The target was a CdiI immunity protein domain-containing protein from Pseudomonadota.

Target sequence: MSNDRFDQELFQRIDEVLLYHWDPDGIARDPVEREHYASFVPEIFSALLDDADGQRVMEILLLLETEFLGLSPRPSHARRVADILVDWRAVLEHKYTGASSY

Starting antibody Fv, numbered sequentially along each chain: VH: EVQLQQSGPVLVKPGASVKISCKASGYTFTSTHMHWVRQSNGKSLEWIGRISPRSGSTSYKHNFKDKASLTVDKSSSTAYMELHSLTSEDSAVYYCARWPLNYWGQGTTLTVSS VL: QAVVTQESALTTSPGETVTLTCRSSTGAITRFNSVNWVQEKPDHLFTGLIAGTSLRVPGVPARFSGSLIGDKAALTITGAQTEDEAIYFCALLDGNTWVFGGGTKLTVL

Co-folded model of the target and the binder:
Amino acid sequence: MSNDRFDQELFQRIDEVLLYHWDPDGIARDPVEREHYASFVPEIFSALLDDADGQRVMEILLLLETEFLGLSPRPSHARRVADILVDWRAVLEHKYTGASSY
Amino acid sequence: EVQLQQSGPVLVKPGASVKISCKASGYTFTSTHMHWVRQSNGKSLEWIGRISPRSGSTSYKHNFKDKASLTVDKSSSTAYMELHSLTSEDSAVYYCARWPLNYWGQGTTLTVSS
Amino acid sequence: QAVVTQESALTTSPGETVTLTCRSSTGAITRFNSVNWVQEKPDHLFTGLIAGTSLRVPGVPARFSGSLIGDKAALTITGAQTEDEAIYFCALLDGNTWVFGGGTKLTVL
């Protein structure tokens, strides 16, 4: 586990966003399945740090929906989720580094 | 059918640089990252780095930051790894693998002969 | 820096269930980690089996499954086949980089 406060908080926010905003299997109300998306969090984290506009994050979400979860893709929903994640990255960059100024 | 076709084996002297290619087919090249891994002495695997074909952004293992340079050519669906300042310790088989490491190239044998 | 440890060798028989493990030197492997499992067959034939600790790669036989067991990641083969004789590597995501284990040679007799 990283000791970086930025990393730890961003991981937590990604985990919450995947469960409560992305949730393609509709499992947020089922406590047995709360960790269903947790395995995706580390790779989403990596994509967020490499990708200024969240395009790669959106494409990962679409790939996960179709290839791993066997669902129909939801491009506009995946775009919205990626935007939320990009916004969190910017907020946390400002909070911990001051690097997210406009 | 996903295929990753790598360039052929290379024999070079210490101090040289080489560039290994990995041509992708059977999927949208820009849809996922390309990873590079080496296998030394037929046993241990070492992750070298990855590249986004869409943006060109890279991430490297610390000990490879000055050793390897990853690039892509979107028009030919080809990923490249250039290896610099080669020593005999860099002799290995080098692989490209697309995320999530489900398809691998056939490997490129690099021999650095002193 | 993480060191990833696997059993060096395991032997099983056709039809048996076998579990391979993957341990990190830096602590327990948890839901905040990601582990991939890769199979190497003779002549450097590498194939991905599991991504994200538990997600079977499309096209991989259902007898392969990934999970967490205690503080380790595990690859379980339920009903091993003779063609499953191979070397199995786990790869642990450590920050922005991957660390491979030393590989487990599985023999199916």
């Amino acid at each position: 586990m990283s000791n970086d406060r930025f990393d730890q908080e961003l991981f937590q926010r990604i985990d919450e966003v995947l469960l409560y905003h992305w949730d393609p299997d509709g499992i947020a109300r089922d406590p047995v399945e709360r960790e269903h998306y947790a395995s995706f969090v580390p790779e989403i984290f990596s994509a967020l740090l490499d990708d200024a506009d969240g395009q790669r994050v959106m494409e990962i979400l679409l790939l996960l929906e179709t290839e791993f979860l066997g669902l129909s893709p939801r491009p506009s929903h995946a775009r919205r989720v990626a935007d939320i994640l990009v916004d969190w990255r910017a907020v946390l960059e400002h909070k911990y580094t001051g690097a997210s100024s406009y | 059918e996903v295929q990753l076709q790598q360039s052929g084996p290379v024999l070079v002297k210490p101090g040289a640089s080489v560039k290994i290619s990995c041509k992708a087919s059977g999927y949208t090249f820009t849809s996922t990252h390309m990873h590079w891994v080496r296998q030394s002495n037929g046993k241990s695997l070492e992750w070298i780095g990855r590249i986004s074909p869409r943006s060109g952004s890279t991430s490297y293992k610390h000990n490879f930051k000055d050793k390897a340079s990853l690039t892509v050519d979107k028009s030919s669906s080809t990923a490249y790894m250039e290896l610099h300042s080669l020593t005999s310790e860099d002799s290995a088989v080098y692989y490209c693998a697309r995320w999530p490491l489900n398809y691998w190239g056939q490997g490129t044998t690099l021999t650095v002969s002193s | 820096q993480a060191v990833v440890t696997q059993e060096s060798a395991l032997t099983t028989s056709p039809g048996e269930t076998v579990t391979l493990t993957c341990r990190s030197s830096t602590g327990a492997i948890t839901r905040f980690n990601s582990v991939n499992w890769v199979q190497e067959k003779p002549d450097h034939l590498f194939t991905g089996l599991i991504a994200g600790t538990s997600l079977r790669v499309p096209g991989v036989p259902a007898r392969f499954s990934g999970s967490l067991i205690g503080d380790k990641a595990a690859l379980t083969i339920t009903g091993a086949q003779t063609e499953d004789e191979a070397i199995y590597f786990c790869a642990l995501l450590d920050g922005n980089t991957w660390v491979f284990g030393g590989g487990t040679k599985l023999t199916v007799l």

All structures and effects on binding here are computed predictions, presumably reasonable but never measured.

The first candidate, light-chain R56W, was expected to weaken the complex greatly. In the parent, the best design so far, this CDR-L2 arginine only grazed target Phe68. The tryptophan variant could not be placed reliably on the target, and so slight an original contact did not explain the loss.

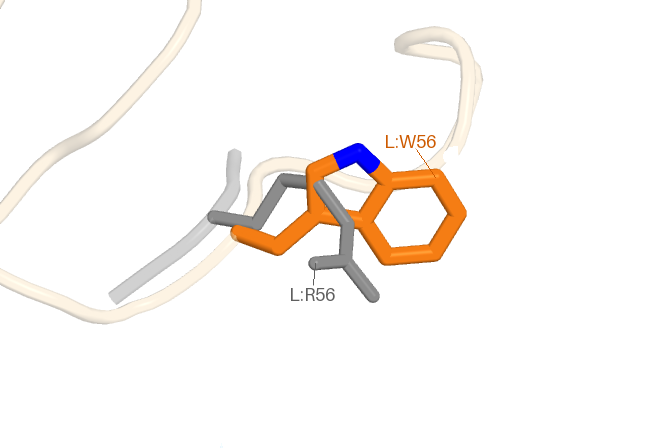
Light-chain R56W on the parent's pose, with the old side chain gray and the new one orange; target residues, blue in close-ups, are too distant to appear here. Here and below, any dashes link polar atoms that lie close in one sampled model; the text follows the consensus of the predictions, so the two can differ.

With heavy-chain T32V/light-chain F32R, the binder likely ranked far below the parent. Heavy-chain Thr32 in CDR-H1 had no lasting contact, while light-chain Phe32 in CDR-L1 brushed target Phe11 and Pro42. No dependable binding arrangement emerged afterward. A charge beside those nonpolar residues may have been unfavorable, but neither replacement was tested alone.

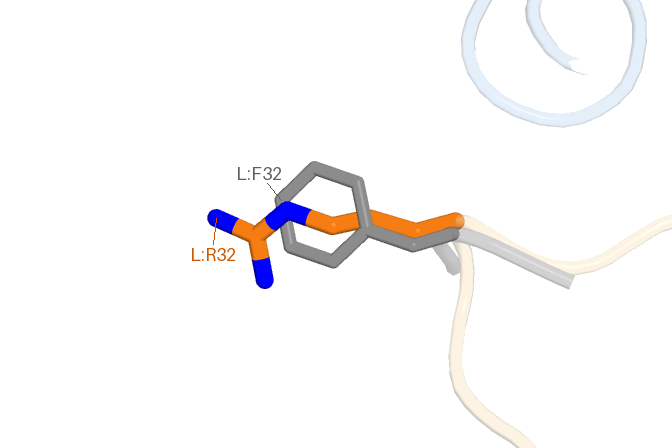
Light-chain F32R on the parent's pose, with no target residue near enough to draw.

Light-chain S34Y likely made a much poorer binder than the parent. The small CDR-L1 serine had rested against target Pro42, whereas the tyrosine variant had no well-defined position on the target. An aromatic ring may have needed more room than this spot offered.

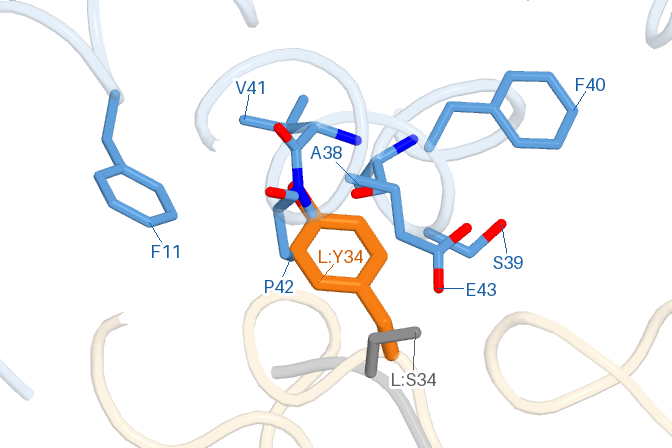
Light-chain S34Y on the parent's pose, with target Phe11 and Ala38 through Glu43.

The light-chain S34A/R56Y candidate was assessed next, and its predicted binding was far weaker than the parent's. It removed the serine hydroxyl near target Pro42 and put a ring where arginine had skimmed target Phe68. The resulting complex was too uncertain to show which replacement mattered.

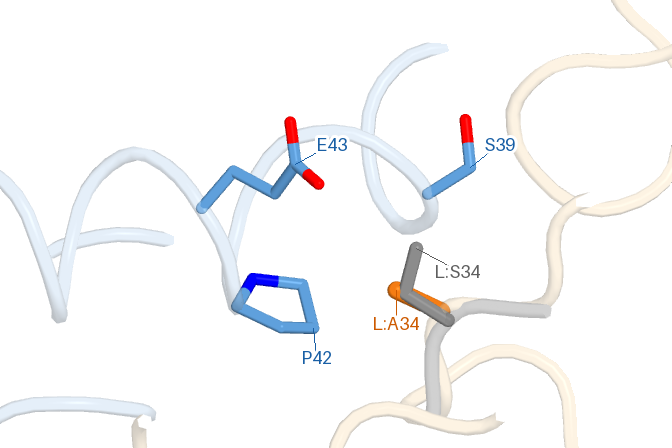
Light-chain S34A on the parent's pose, beside target Ser39, Pro42 and Glu43.

Once heavy-chain S55V was made, recognition of the target was predicted to deteriorate sharply. This CDR-H2 serine had no consistent target contact, and the variant could not be positioned with confidence, so contacts offered no explanation. A branched valine may have disturbed the loop's shape.

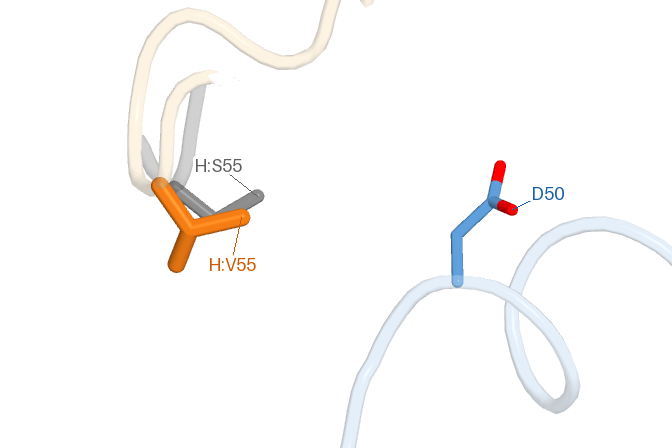
Heavy-chain S55V on the parent's pose, near target Asp50.

What light-chain S34H did was lower predicted affinity steeply. Serine's packing against target Pro42 gave way to an unresolved interface. Like tyrosine, histidine brought a rigid ring to a position that seemed short of space.

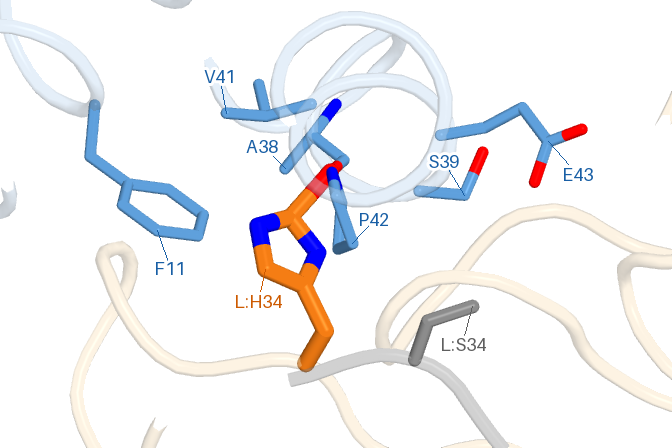
Light-chain S34H among target residues including Phe11, Ser39, Pro42 and Glu43.

Heavy-chain R50S/light-chain S34A was expected to weaken the complex. Heavy-chain Arg50 in CDR-H2 had no regular partner in this parent, and light-chain Ser34 lay against target Pro42. With both side chains shortened, no trustworthy placement was found, and the loss could not be assigned to either.

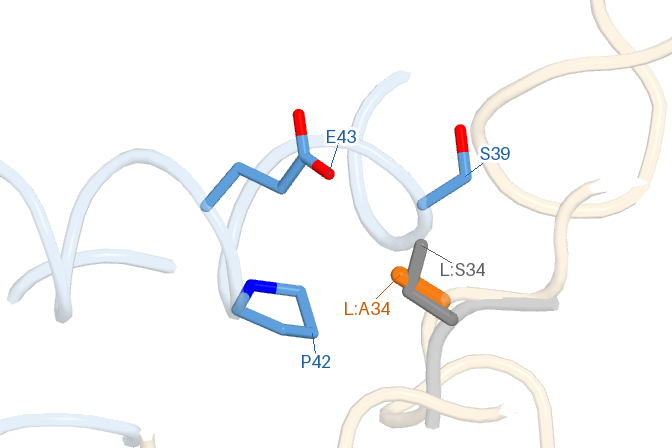
Light-chain S34A overlaid on the parent's pose, with target Ser39, Pro42 and Glu43.

With light-chain S34Q, the binder likely fell far below the parent. Glutamine kept the position beside target Pro42 polar, yet the candidate's contacts could not be established. Its longer reach suggested that polarity was insufficient if the side chain did not fit. The starting design remained the parent.

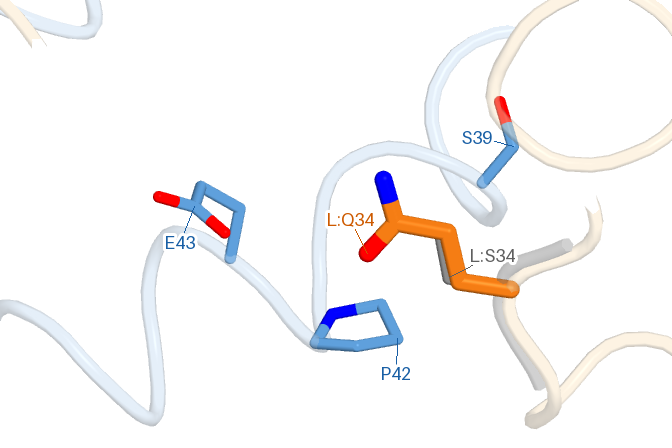
Light-chain S34Q next to target Ser39, Pro42 and Glu43.

Heavy-chain R54G/light-chain F32Y likely gave a better binder than the parent. Heavy-chain Arg54 in CDR-H2 had leaned on target Gln55 and Glu59, and glycine kept only a faint touch on Glu59. Meanwhile, light-chain Tyr32 packed against target Phe11, which phenylalanine had merely brushed. Closer aromatic packing or a more flexible heavy-chain loop could have helped, but their effects were not separated. Both replacements were carried forward.

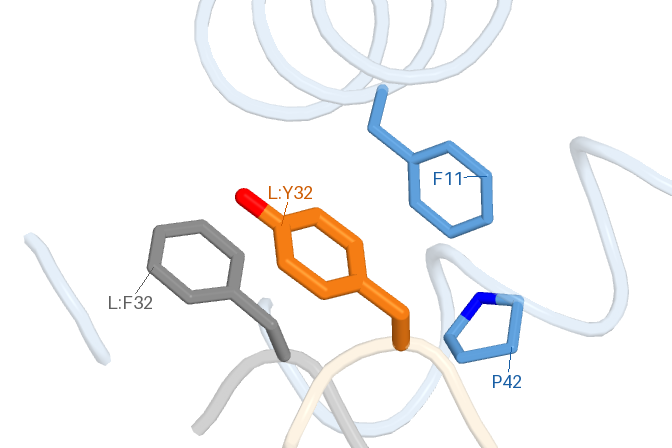
Light-chain F32Y with target Phe11 and Pro42.

For the heavy-chain S57K/R98Y candidate, computed binding was far weaker than that of the new parent. Heavy-chain Ser57 in CDR-H2 had only just reached target Arg56, while Arg98 in CDR-H3 formed a salt bridge with target Glu67. The variant had no reliable placement. Adding a positive charge near the target's arginine and removing one from beside its glutamate were both plausible costs.

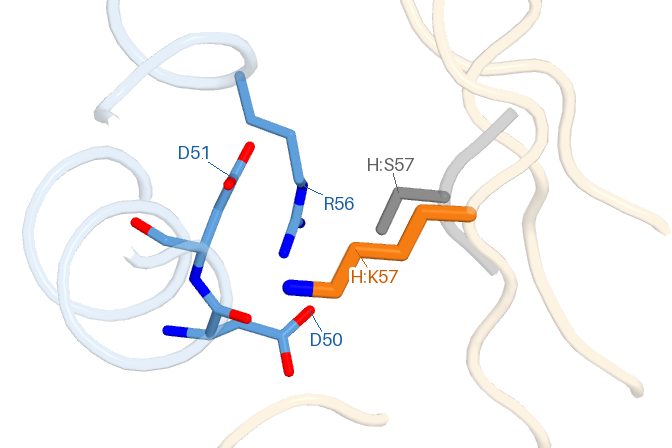
Heavy-chain S57K on the parent's pose, with target Asp50, Asp51 and Arg56.

When heavy-chain R98Y was made alone, recognition was predicted to deteriorate severely. Neutral tyrosine could not reproduce the salt bridge to target Glu67, and the binding arrangement was again uncertain. Isolating this replacement showed that it sufficed for a large predicted loss, though the effect of heavy-chain S57K remained unknown.

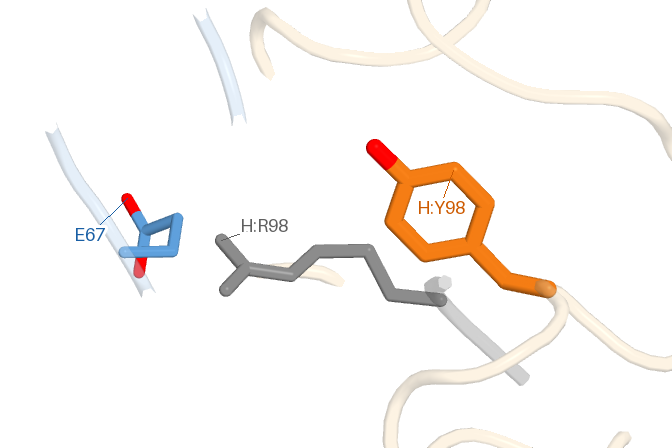
Heavy-chain R98Y beside target Glu67.

The effect of heavy-chain H33D was to raise predicted affinity. In the parent, this CDR-H1 histidine lay against target Ile60. Aspartate instead formed a salt bridge with target Arg56, although it also sat near the like-charged target Glu59. Elsewhere, light-chain Ser34 and Ala51 gained packing on target Glu43 and Phe40, respectively, and heavy-chain Arg50 lost a salt bridge that it had by then formed with target Asp50. The gains apparently outweighed the costs, and this candidate became the parent.

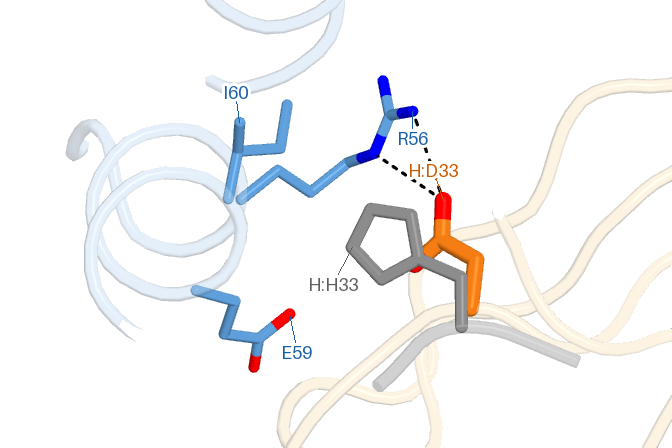
Heavy-chain H33D with target Arg56, Glu59 and Ile60.

Heavy-chain R50K was expected to weaken the complex substantially. The binder's arginine had packed against target Arg56 despite their shared charge; lysine kept the repulsion and lost the packing. Flat arginine groups can stack in a way that lysine cannot, which may explain the result.

Other contacts shifted too. Heavy-chain Asp33 gained packing on target Arg56, and light-chain Arg31 and Tyr32 on target Phe11 and Asp7. However, the recently gained packing of light-chain Ser34 and Ala51 disappeared, as did a hydrogen bond from light-chain Ser54 to target Ser39.

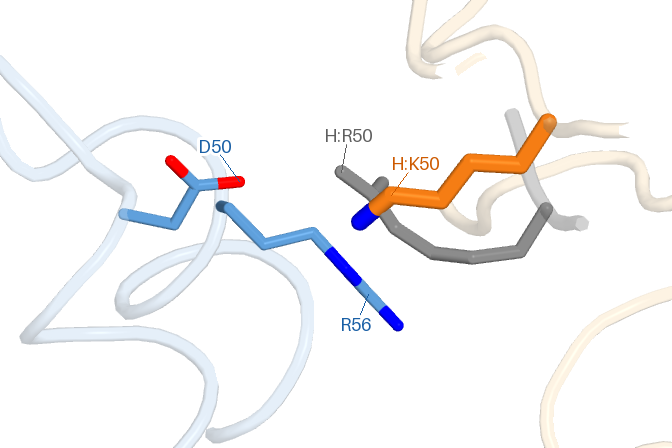
Heavy-chain R50K with target Asp50 and Arg56.

With heavy-chain R50D, the binder likely ranked far below the parent. Reversing the charge removed the repulsion with target Arg56 in principle, but no convincing complex emerged. Aspartate was probably too short to replace arginine's packing and might have been repelled by target Asp50. Together with the lysine result, this suggested that arginine's shape mattered here.

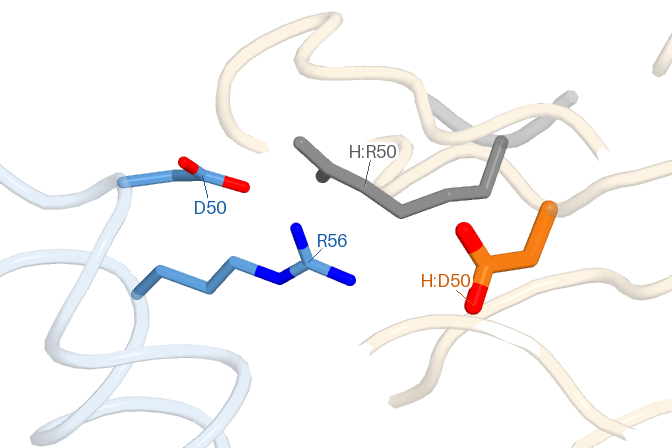
Heavy-chain R50D near target Asp50 and Arg56.

Light-chain L55I left the binder likely on par with the parent. At this CDR-L2 position, isoleucine preserved leucine's packing on target Phe40 and Phe68 while trading target His36 for Ser39. Heavy-chain Ser52 also gained a hydrogen bond to target Glu59. Either aliphatic side chain seemed able to cover the aromatic patch, and leucine was retained.

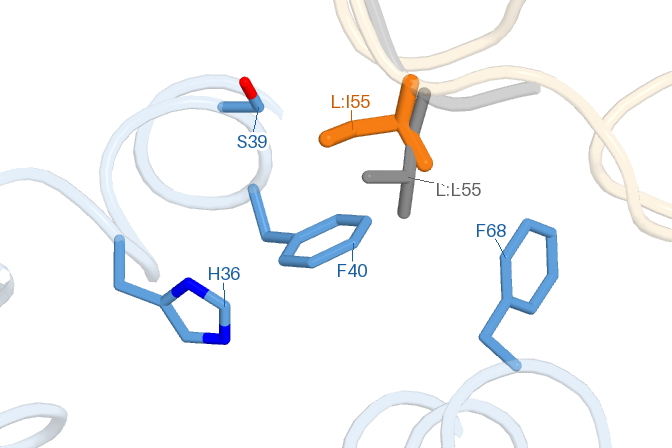
Light-chain L55I with target His36, Ser39, Phe40 and Phe68.

Next came heavy-chain S31N, whose modelled binding was about the same as the parent's. Serine and asparagine alike only grazed target Glu59 from CDR-H1, consistent with a peripheral position. Heavy-chain Arg50 regained its salt bridge to target Asp50 and heavy-chain Ser52 hydrogen-bonded to target Glu59, while light-chain Ser34 lost its packing on target Glu43. These exchanges brought no clear benefit, and the parent stayed unchanged.

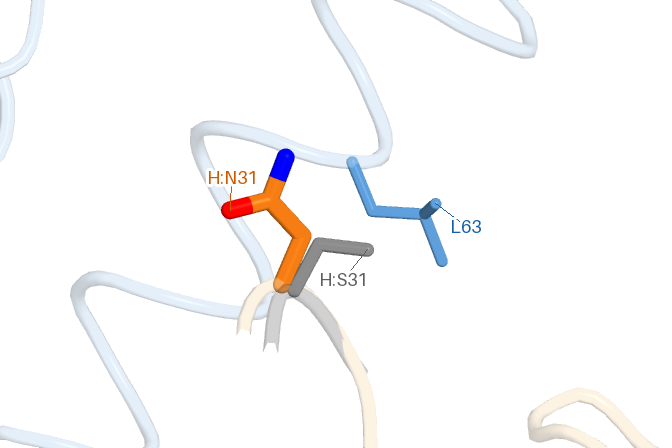
Heavy-chain S31N near target Leu63.

Once light-chain S34N was made, recognition was predicted to improve greatly. Serine had packed against target Pro42 and Glu43, whereas asparagine hydrogen-bonded to target Glu43 and Ser46 and also rested against Ser46. Heavy-chain Trp99 gained packing on target Phe68, and light-chain Arg31 and Tyr32 on target Phe11 and Asp7. Light-chain Ala51, Ser54 and Leu93 gave up contacts with target Phe40, Ser39 and Glu43, respectively.

Asparagine's short amide probably reached polar partners without the bulk of a ring or glutamine's extra length, although those alternatives had been tried in an earlier parent. The replacement was carried forward, a reminder that several poor predictions at a position need not rule it out.

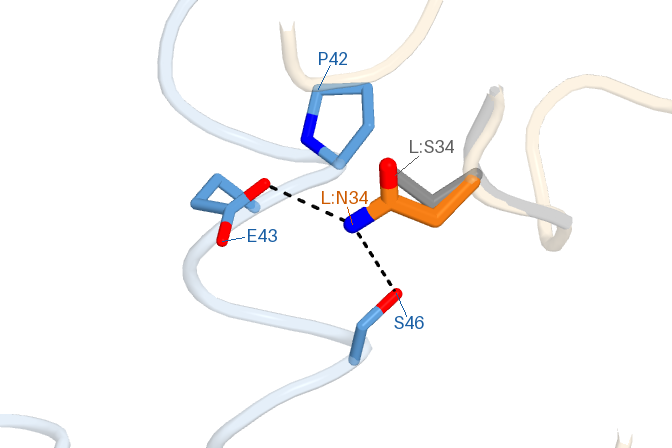
Light-chain S34N, with the old binder laid onto the new pose, beside target Pro42, Glu43 and Ser46.

What heavy-chain W99N did was lower predicted affinity drastically. The CDR-H3 tryptophan had hydrogen-bonded to target Glu43 and packed against target Glu43, Ile60, Leu63 and Phe68. Asparagine kept only the hydrogen bond. Light-chain Arg31 left target Phe11 for salt bridges with target Asp15 and Glu35, light-chain Asn34 gained packing on target Pro42, and light-chain Tyr32 lost target Asp7 and Gln8. The new contacts apparently could not compensate for the broad nonpolar surface of the indole, so tryptophan stayed.

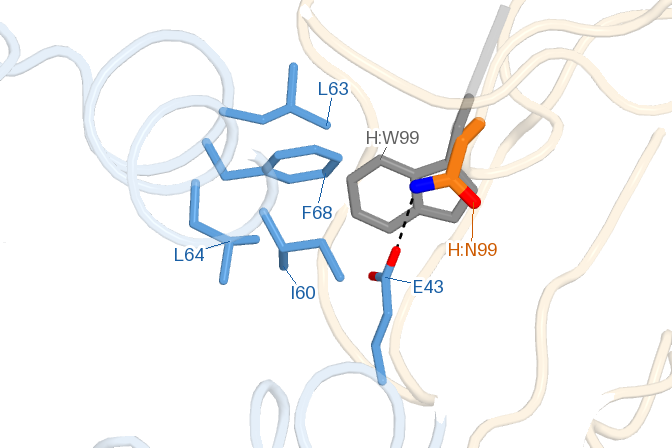
Heavy-chain W99N with target Glu43, Ile60, Leu63, Leu64 and Phe68.

The best design overall combined heavy-chain H33D/R54G with light-chain F32Y/S34N. It was predicted to bind far better than the starting antibody, and its interface was modelled with confidence.

Final sequence: VH: EVQLQQSGPVLVKPGASVKISCKASGYTFTSTDMHWVRQSNGKSLEWIGRISPGSGSTSYKHNFKDKASLTVDKSSSTAYMELHSLTSEDSAVYYCARWPLNYWGQGTTLTVSS VL: QAVVTQESALTTSPGETVTLTCRSSTGAITRYNNVNWVQEKPDHLFTGLIAGTSLRVPGVPARFSGSLIGDKAALTITGAQTEDEAIYFCALLDGNTWVFGGGTKLTVL

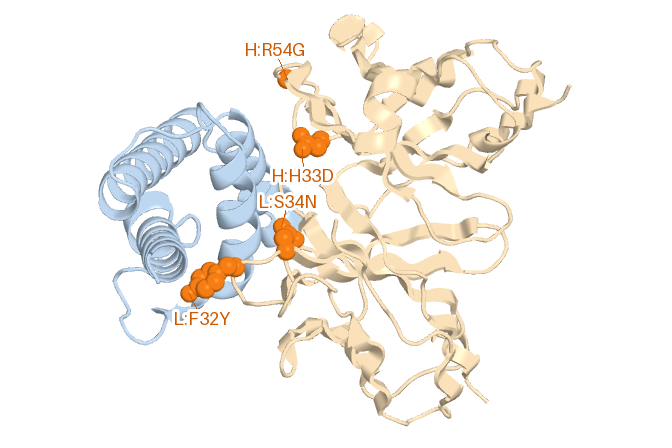
The whole final complex, with the target pale blue, the binder pale orange and the side chains that differ from the start as orange spheres.

On the heavy chain, the predictions favored a large aromatic Trp99 spanning target Ile60, Leu63 and Phe68 while hydrogen-bonding to target Glu43. Around it, they favored specific charged side chains: Arg98 for target Glu67, Asp33 for target Arg56, and Arg50, which in the final complex both packed on target Arg56 and paired with target Asp50.

On the light chain, they favored a compact amide at position 34 for target Glu43 and Ser46, and leucine or isoleucine at position 55 against target Phe40 and Phe68. Light-chain Tyr32 covered target Asp7, Gln8, Phe11 and Phe45, though its benefit was seen only together with heavy-chain Gly54.

The predictions argued against rings or glutamine at light-chain position 34, against shrinking heavy-chain Trp99 to asparagine, and against giving up heavy-chain Arg98 or Arg50, the latter even for lysine. They also disfavored light-chain R56W and heavy-chain S55V, so having little contact with the target did not make a position safe to change.